Student: How does a nanobody grip a helical surface where exposed hydrophobic side chains lie among arginines and acidic residues? That is the problem posed by this site on RecX, a regulatory protein from an Actinomycetes bacterium.

The target sequence: MDDELAESALATITPEDELVRARALVDRKLISLRCDDREQSARRLVAYLRRRGYGGSIAFTVVSEALDLHDVQMDG

The starting nanobody: QVQLVETGGGLVQPGGSLRLSCTASGFTDSNAFLTWYRQAPGKQRELVAVIGSDSDFSNYTDSVRGRFTISRDNTKNMVYLQMNSLKPEDTAVYYCNVFGSSSWGQGTQVTVSS

The two are predicted to dock like this:
Amino acid sequence: MDDELAESALATITPEDELVRARALVDRKLISLRCDDREQSARRLVAYLRRRGYGGSIAFTVVSEALDLHDVQMDG
Amino acid sequence: QVQLVETGGGLVQPGGSLRLSCTASGFTDSNAFLTWYRQAPGKQRELVAVIGSDSDFSNYTDSVRGRFTISRDNTKNMVYLQMNSLKPEDTAVYYCNVFGSSSWGQGTQVTVSS
């Protein structure tokens, strides 16, 4: 295995690409998620992204957007 | 129902420090993200900090990064906010919460004034 090639491929992945992919996953998951409780929905969506290998920062940002929790967003 | 009690606020001079504490009773789920918010007079409540369920993740709004530290103790159902190098702009009522929850405690007043 060429470690330099693998590192080069990883170096081309941007945070914006991760956000776009995570948003798509959450939007799709929301279609099947039938929760009345916003806090429970937030927990389940965070866990879903975390199982897919997304970090806490991405999970927090994307779930906040998806559930319209704009008073909890960390956006700069 | 989650009940939130914030303590540790007070009057402090610029450059000073305070440590806020929050008891989140009525839940035992260590998987929840915990948050701190603040609301200054005449302004909307804003997120200050968030900490992940295993303390594997923490993040801060830009205006407090490097000065504030969020931490948690799941065995006591406690979340903390260590606030250093306080500025007059940090004056606000501080609230803790569980990520996604719309239920709020009374908060604790922090006033930074000379």
């Amino acid at each position: 295995m060429d470690d330099e090639l693998a590192e080069s491929a990883l170096a081309t992945i941007t945070p914006e690409d991760e956000l776009v992919r995570a948003r798509a996953l959450v939007d799709r998951k929301l279609i099947s998620l039938r929760c009345d409780d916003r806090e429970q929905s937030a927990r389940r969506l965070v866990a879903y992204l975390r199982r897919r290998g997304y970090g806490g920062s991405i999970a927090f940002t994307v779930v906040s957007e998806a559930l319209d929790l704009h008073d909890v967003q960390m956006d700069g | 129902q989650v009940q939130l009690v914030e303590t540790g606020g007070g009057l402090v001079q610029p450059g000073g420090s305070l440590r806020l504490s929050c008891t989140a009773s009525g839940f035992t789920d260590s998987n929840a993200f915990l948050t701190w918010y603040r609301q200054a007079p005449g302004k909307q409540r804003e997120l200050v900090a968030v900490i992940g369920s295993d303390s594997d993740f923490s993040n801060y709004t830009d205006s407090v990064r490097g000065r504030f530290t969020i931490s948690r103790d799941n065995t006591k159902n406690m979340v903390y906010l260590q606030m250093n190098s306080l500025k007059p702009e940090d004056t606000a009522v501080y609230y803790c919460n569980v990520f996604g929850s719309s239920s709020w405690g009374q908060g604790t007043q922090v006033t930074v004034s000379s």

Tutor: It has to cover the greasy parts while accommodating the charges. All structures and binding outcomes here are computational estimates, and none has been measured. Numbering runs sequentially along each chain, without an antibody scheme. Mutations are always in the binder, and the parent is the best design so far.

Student: Take Ala32Ile + Leu34Met + Phe99Leu. Ala32 touches target Arg43, Leu34 has no steady partner, and Phe99 in CDR3 lies against target Ala42, Val46, Phe60, Val63, Ser64 and Leu69. How does this candidate fare in the predictions?

Tutor: About equally, so the parent stays. Ile32 still meets Arg43, and Met34 makes no lasting contact. Leu99 keeps only Phe60 and Leu69, while binder Phe33 gains target Ala59. A smaller hydrophobe seems tolerable at 99, at least in this combination.

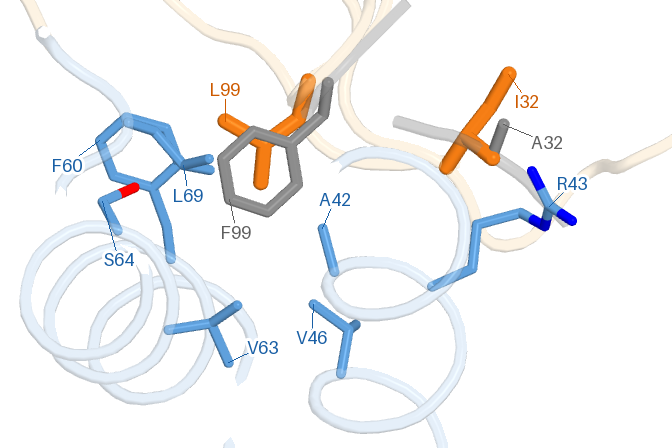
Phe99Leu and Ala32Ile near target Arg43, Val46, Phe60 and Leu69, with old side chains gray, new ones orange and target residues blue. The close-ups each come from a single predicted structure, whose polar contacts are dashed; the description keeps to bonds found in a majority of the models.

Student: In CDR1, Phe33 rests on target Val46 and Phe60. In CDR3, Val98 and Ser101 touch target Glu39, and Ser101 has a backbone hydrogen bond with target Arg38. Does Phe33Ile + Val98His + Ser101Tyr improve or spoil predicted binding?

Tutor: It spoils it, and no reliable pose emerges. Losing the ring or crowding Glu39 could be responsible, but the effects cannot be separated.

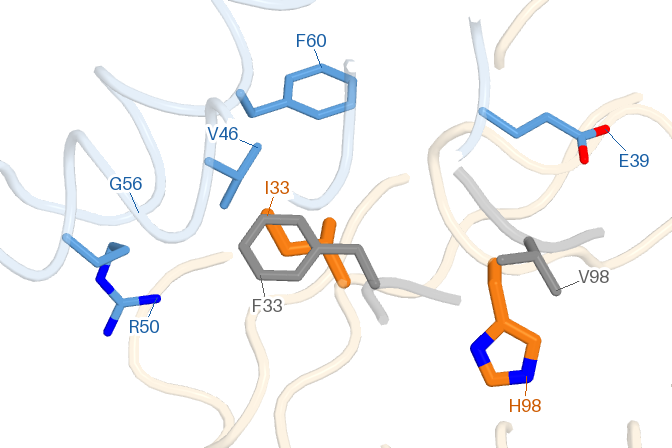
Phe33Ile and Val98His with target Glu39, Val46 and Phe60.

Student: Say we make Phe33His + Gly100Asp, changing that ring and a CDR3 glycine whose backbone hydrogen-bonds to target Arg38. Predicted gain, loss or no real change?

Tutor: A large loss, with no dependable placement. Histidine is more polar than phenylalanine, and aspartate adds bulk and charge where the backbone approaches the target. Either might hurt.

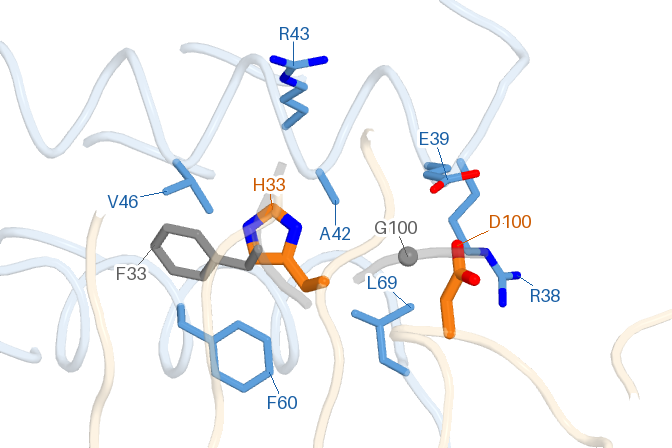
Gly100Asp and Phe33His near target Arg38, Glu39, Val46 and Phe60.

Student: Asp29 in CDR1 forms a salt bridge with target Arg43. Tell me plainly whether Asp29Leu helps or harms modelled binding.

Tutor: Neither, really, and the parent stands. Leu29 has no steady target contact, so the bridge appears dispensable, perhaps because water competes for exposed charges.

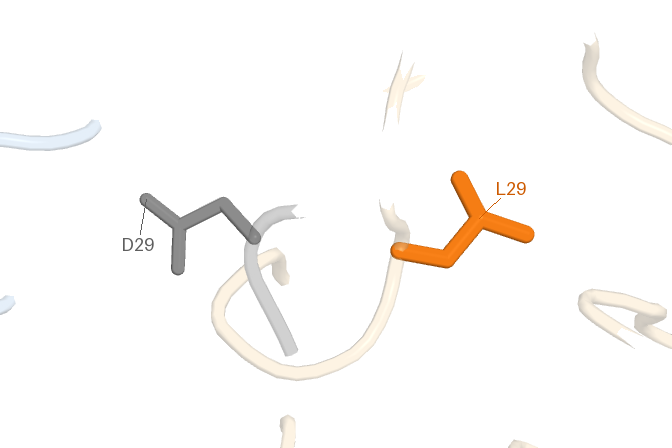
Asp29Leu, with the old binder laid onto the new pose and no target residue close enough to draw.

Student: Does Phe33Tyr, at the ring on target Val46 and Phe60, leave the target more firmly bound in the model?

Tutor: No, about as firmly, so it is not adopted. Tyr33 keeps both contacts, and its hydroxyl brings no evident advantage.

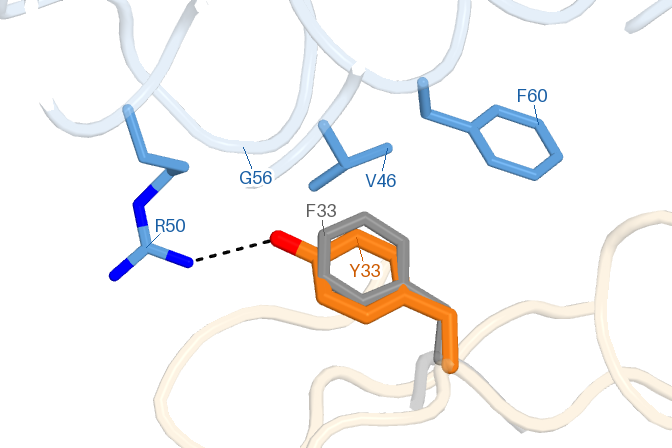
Phe33Tyr beside target Val46, Arg50, Gly56 and Phe60.

Student: How is Phe33Thr + Gly100Gln predicted to fare, altering that same ring and the glycine bonded to target Arg38?

Tutor: Far worse, without a trustworthy pose. Threonine offers little hydrophobic surface, and glutamine may not fit where glycine does. The blame could lie with either.

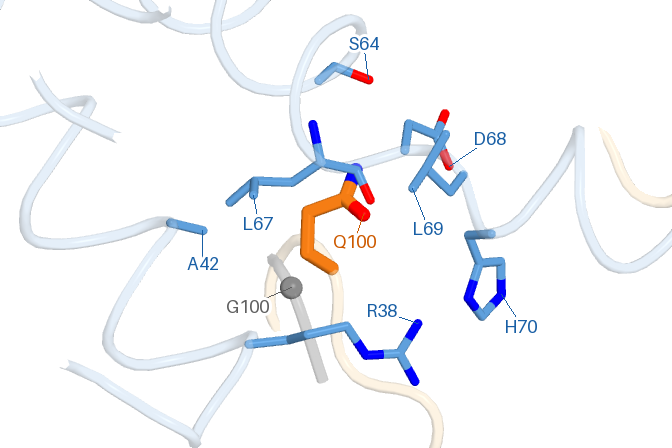
Gly100Gln near target Arg38, Ala42 and Leu69.

Student: Ser102 in CDR3 only grazes target Arg38. Should we expect Ser102Glu to improve or spoil binding?

Tutor: It is predicted to improve it, and this candidate becomes the parent. Glu102 settles against Arg38. Its longer reach and opposite charge plausibly suit the arginine, although no salt bridge is modelled.

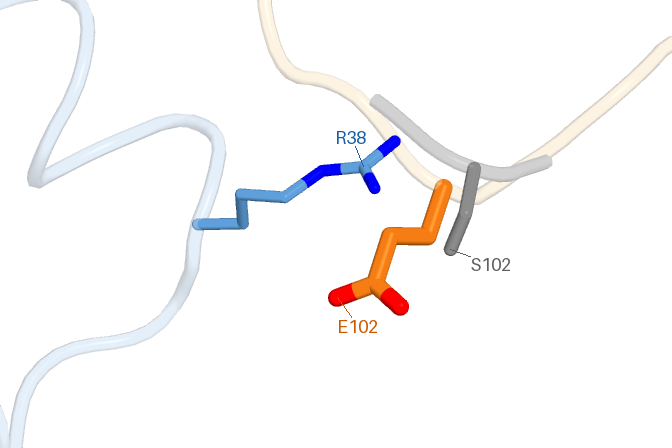
Ser102Glu beside target Arg38.

Student: In CDR2, Phe57 covers target Gly56, Ser57 and Phe60, and Asn59 brushes target Met74. Ser101 still meets target Arg38 and Glu39. With Phe57Ser + Asn59Leu + Ser101Asn, is there a computed gain or loss?

Tutor: A large loss, and the binder cannot be placed with confidence. Serine could not cover the surface that the ring does, which is a plausible cause, though the other mutations may contribute.

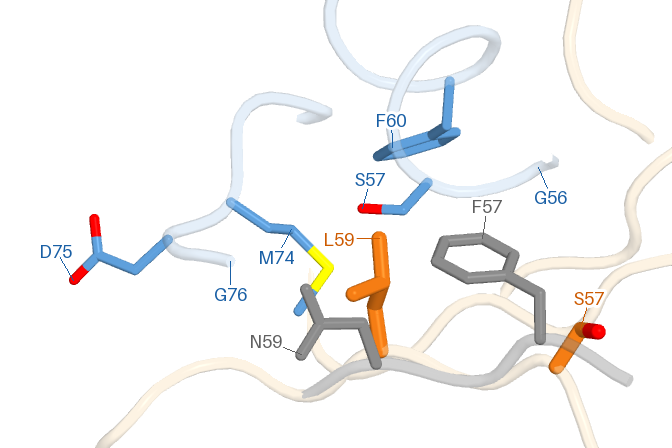
Phe57Ser and Asn59Leu, laid onto the parent's pose, near target Gly56, Ser57, Phe60 and Met74.

Student: Phe33 now touches target Gly56 as well as Val46 and Phe60, and Gly100 keeps its bond to target Arg38. Does Phe33Trp + Gly100Asp help or harm in the model?

Tutor: It harms greatly, leaving no credible pose. Position 33 remains aromatic, which raises suspicion of Asp100, but tryptophan may simply be too large.

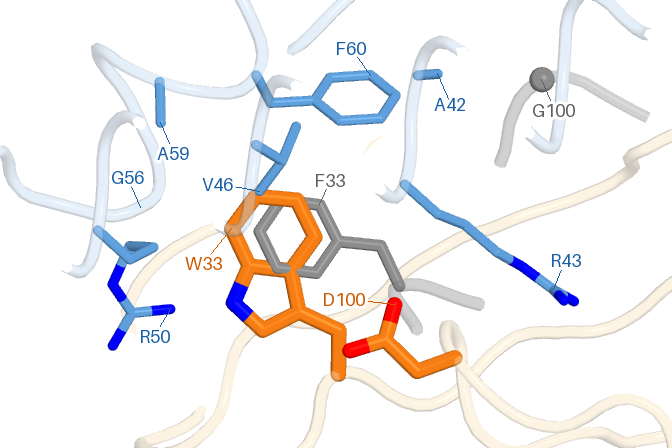
Phe33Trp and Gly100Asp near target Arg43, Val46, Gly56 and Phe60.

Student: Phe57 and Phe99 both contact target Phe60, the first beside Gly56 and Ser57, the second amid the patch that includes Val46, Val63 and Leu69. Is Phe57Asn + Phe99Gly expected to bind more firmly?

Tutor: No, far less firmly, and the pose is unresolved. Removing both rings probably strips away much of the hydrophobic packing.

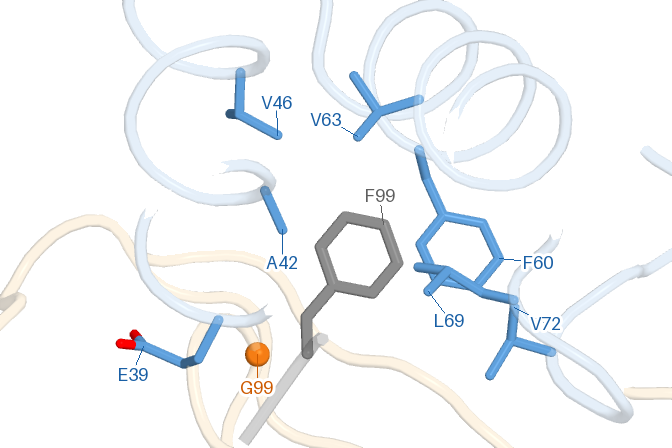
Phe99Gly, laid onto the parent's pose, with target Val46, Phe60, Val63 and Leu69.

Student: Asp29 leans on target Arg43 and pairs with its charge, while Gly100 bonds to target Arg38. How does Asp29Gly + Gly100Ser fare by prediction?

Tutor: Far worse, again with no reliable arrangement. Since leucine is tolerated at 29, Gly100Ser is the likelier cause. Even serine may be too bulky or restrict the backbone, although glycine at 29 could also loosen CDR1.

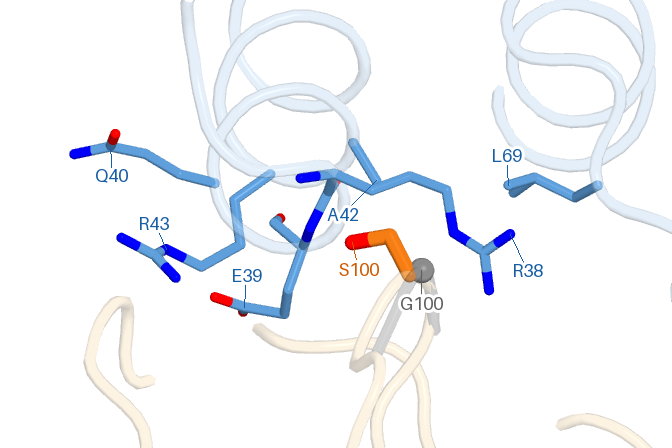
Gly100Ser, laid onto the parent's pose, near target Arg38, Glu39 and Ala42.

Student: Asn31 in CDR1 has no steady partner, and Phe57 lies on target Gly56, Ser57 and Phe60. Does Asn31Ile + Phe57Trp improve or spoil computed binding?

Tutor: It improves it, and both are carried forward. Trp57 meets the same residues, while Ile31 makes no stable contact. Elsewhere, binder Phe27 reaches target Glu39, Ala32 reaches target Val46, and Gly100 adds a backbone-to-backbone hydrogen bond with Glu39. Target Gly56 has no side chain, so a broader ring may lie well there, but neither mutation can take sole credit.

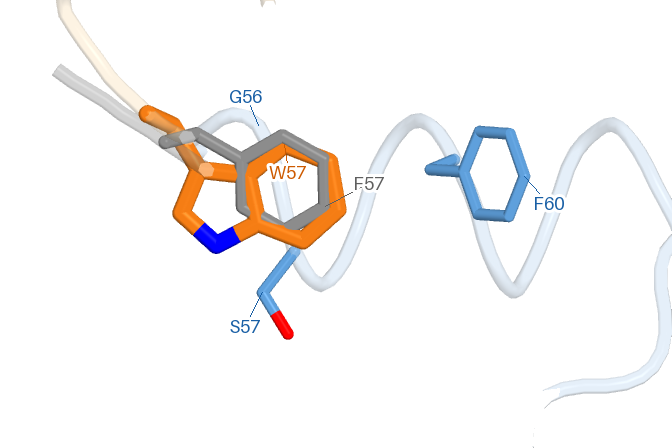
Phe57Trp against target Gly56, Ser57 and Phe60.

Student: Neither Gly52 nor Ser58 in CDR2 holds a steady target contact. Say we introduce Gly52Asp + Ser58Thr. What change is predicted?

Tutor: No real change, so the parent remains. Asp52 forms a salt bridge with target Arg50, which also gains a contact with binder Asp54 and a backbone hydrogen bond with binder Ala32. Thr58 finds no partner. The cost of shedding water from the charges may offset the new interactions.

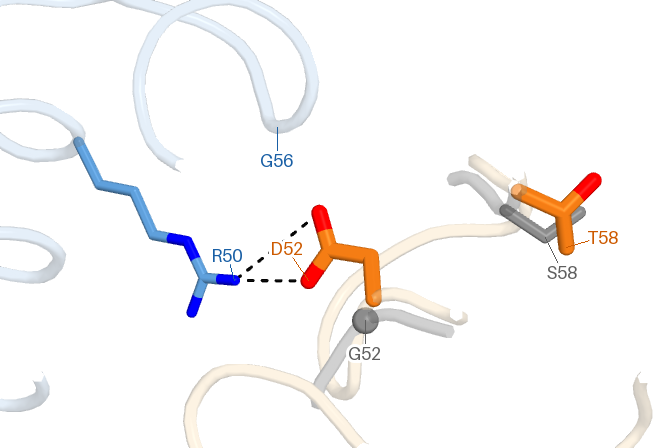
Gly52Asp and Ser58Thr with target Arg50 and Gly56.

Student: Ser30 in CDR1 skims target Arg43, and Phe33 sits on target Val46, Gly56 and Phe60. Does Ser30Asn + Phe33Tyr help or harm predicted binding?

Tutor: It harms. Asn30 has no lasting contact, and Tyr33 keeps Val46 and Phe60 but misses Gly56. Binder Ile31 gains target Arg43, while Ala32 loses Val46. Tyrosine alone is neutral in the starting design, so Asn30 or the altered surroundings may explain the difference.

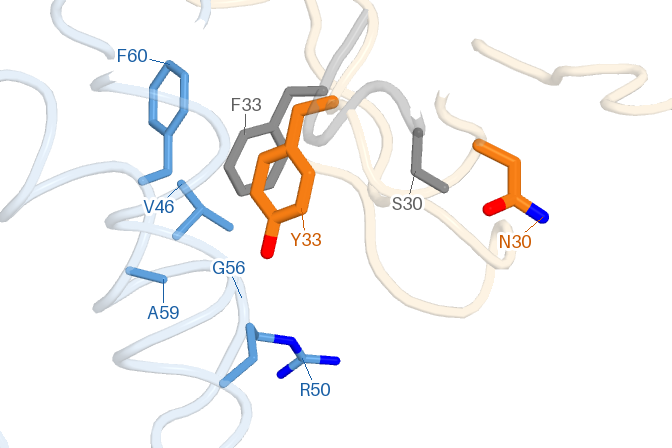
Phe33Tyr and Ser30Asn near target Val46, Arg50, Gly56 and Phe60.

Student: Asp29 now only brushes target Arg43, and Gly52 and Ser58 still lack partners. Does Asp29Phe + Gly52Asp + Ser58Thr give firmer modelled binding?

Tutor: Yes, and it becomes the parent. Asp52 again bridges to target Arg50, while Phe29 and Thr58 make no steady contact. Binder Ile31 gains target Arg43 and Ala47, and binder Val2 replaces Phe27 against target Glu39. Binder Ala32 loses target Val46, and Leu47 loses target Phe60. The CDR2 pair is neutral by itself, so Asp29Phe makes the difference in this combination. Its contacts don't explain why, though it may reposition CDR1.

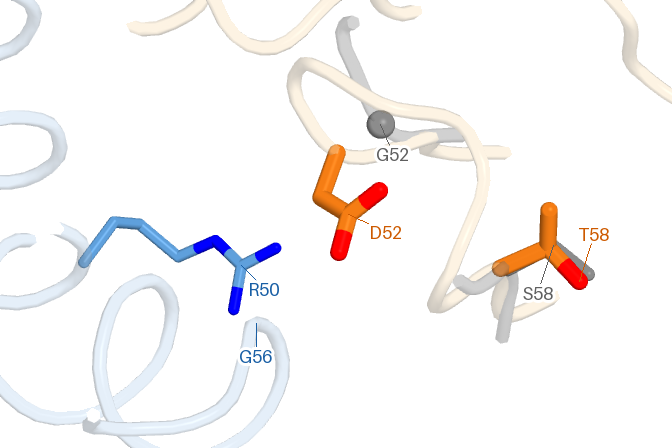
Gly52Asp and Ser58Thr beside target Arg50 and Gly56.

Student: Phe29 has no steady partner, Ile31 rests on target Arg43 and Ala47, and Trp57 covers target Gly56, Ser57 and Phe60. How is Phe29Asp + Ile31Asp + Trp57Phe predicted to fare?

Tutor: Worse, so the parent stays. Asp29 touches Arg43, Asp31 makes a backbone hydrogen bond with target Arg50, and Phe57 keeps the tryptophan's partners. Binder Leu47 regains Phe60 and Ser101 bonds to target Arg38, but Val2 loses target Glu39, and Phe33 loses target Arg50 and Ala59. The added acids apparently fail to make up for the lost hydrophobic bulk.

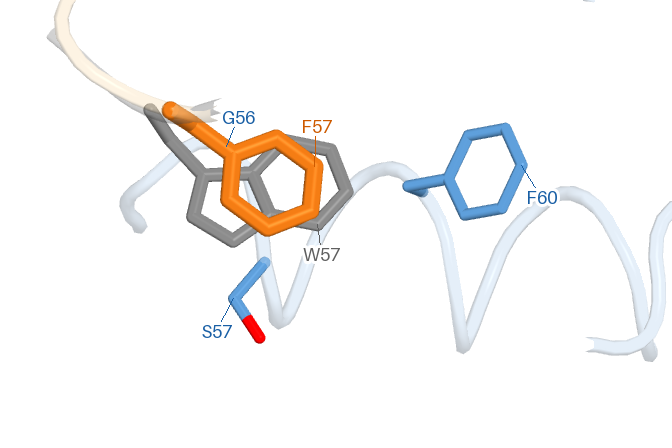
Trp57Phe against target Gly56, Ser57 and Phe60.

Student: Which design is best overall?

Tutor: The one carrying Asp29Phe + Asn31Ile + Gly52Asp + Phe57Trp + Ser58Thr + Ser102Glu. It is predicted to bind far better than the start, with a confidently modelled interface.

Its sequence: QVQLVETGGGLVQPGGSLRLSCTASGFTFSIAFLTWYRQAPGKQRELVAVIDSDSDWTNYTDSVRGRFTISRDNTKNMVYLQMNSLKPEDTAVYYCNVFGSESWGQGTQVTVSS

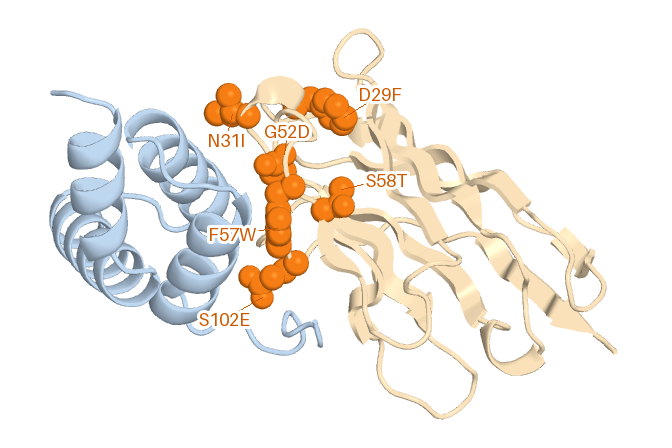
The whole final complex, with the target pale blue, the binder pale orange and side chains that differ from the start as orange spheres.

Student: So what does this target want from a binder?

Tutor: The predictions favor hydrophobic cover around target Phe60 and Val46. That means phenylalanine at binder position 33, a large aromatic at 57, with tryptophan in the best design, and a hydrophobe at 99, where phenylalanine reaches furthest. They also favor keeping Gly100, with its backbone bond to target Arg38.

Around that core, they favor Glu102 against Arg38 and, in combination, Phe29 and Ile31, the latter resting on target Arg43 and Ala47. Binder Asp52, Asp54 and Asp56 pair with target Arg50, though an extra salt bridge does not guarantee a predicted gain.

Avoid small or strongly polar replacements for the rings, any side chain at 100, and swapping the CDR1 hydrophobes for acids merely because arginines are nearby. These cautions come from combined mutations, so each position's share remains uncertain.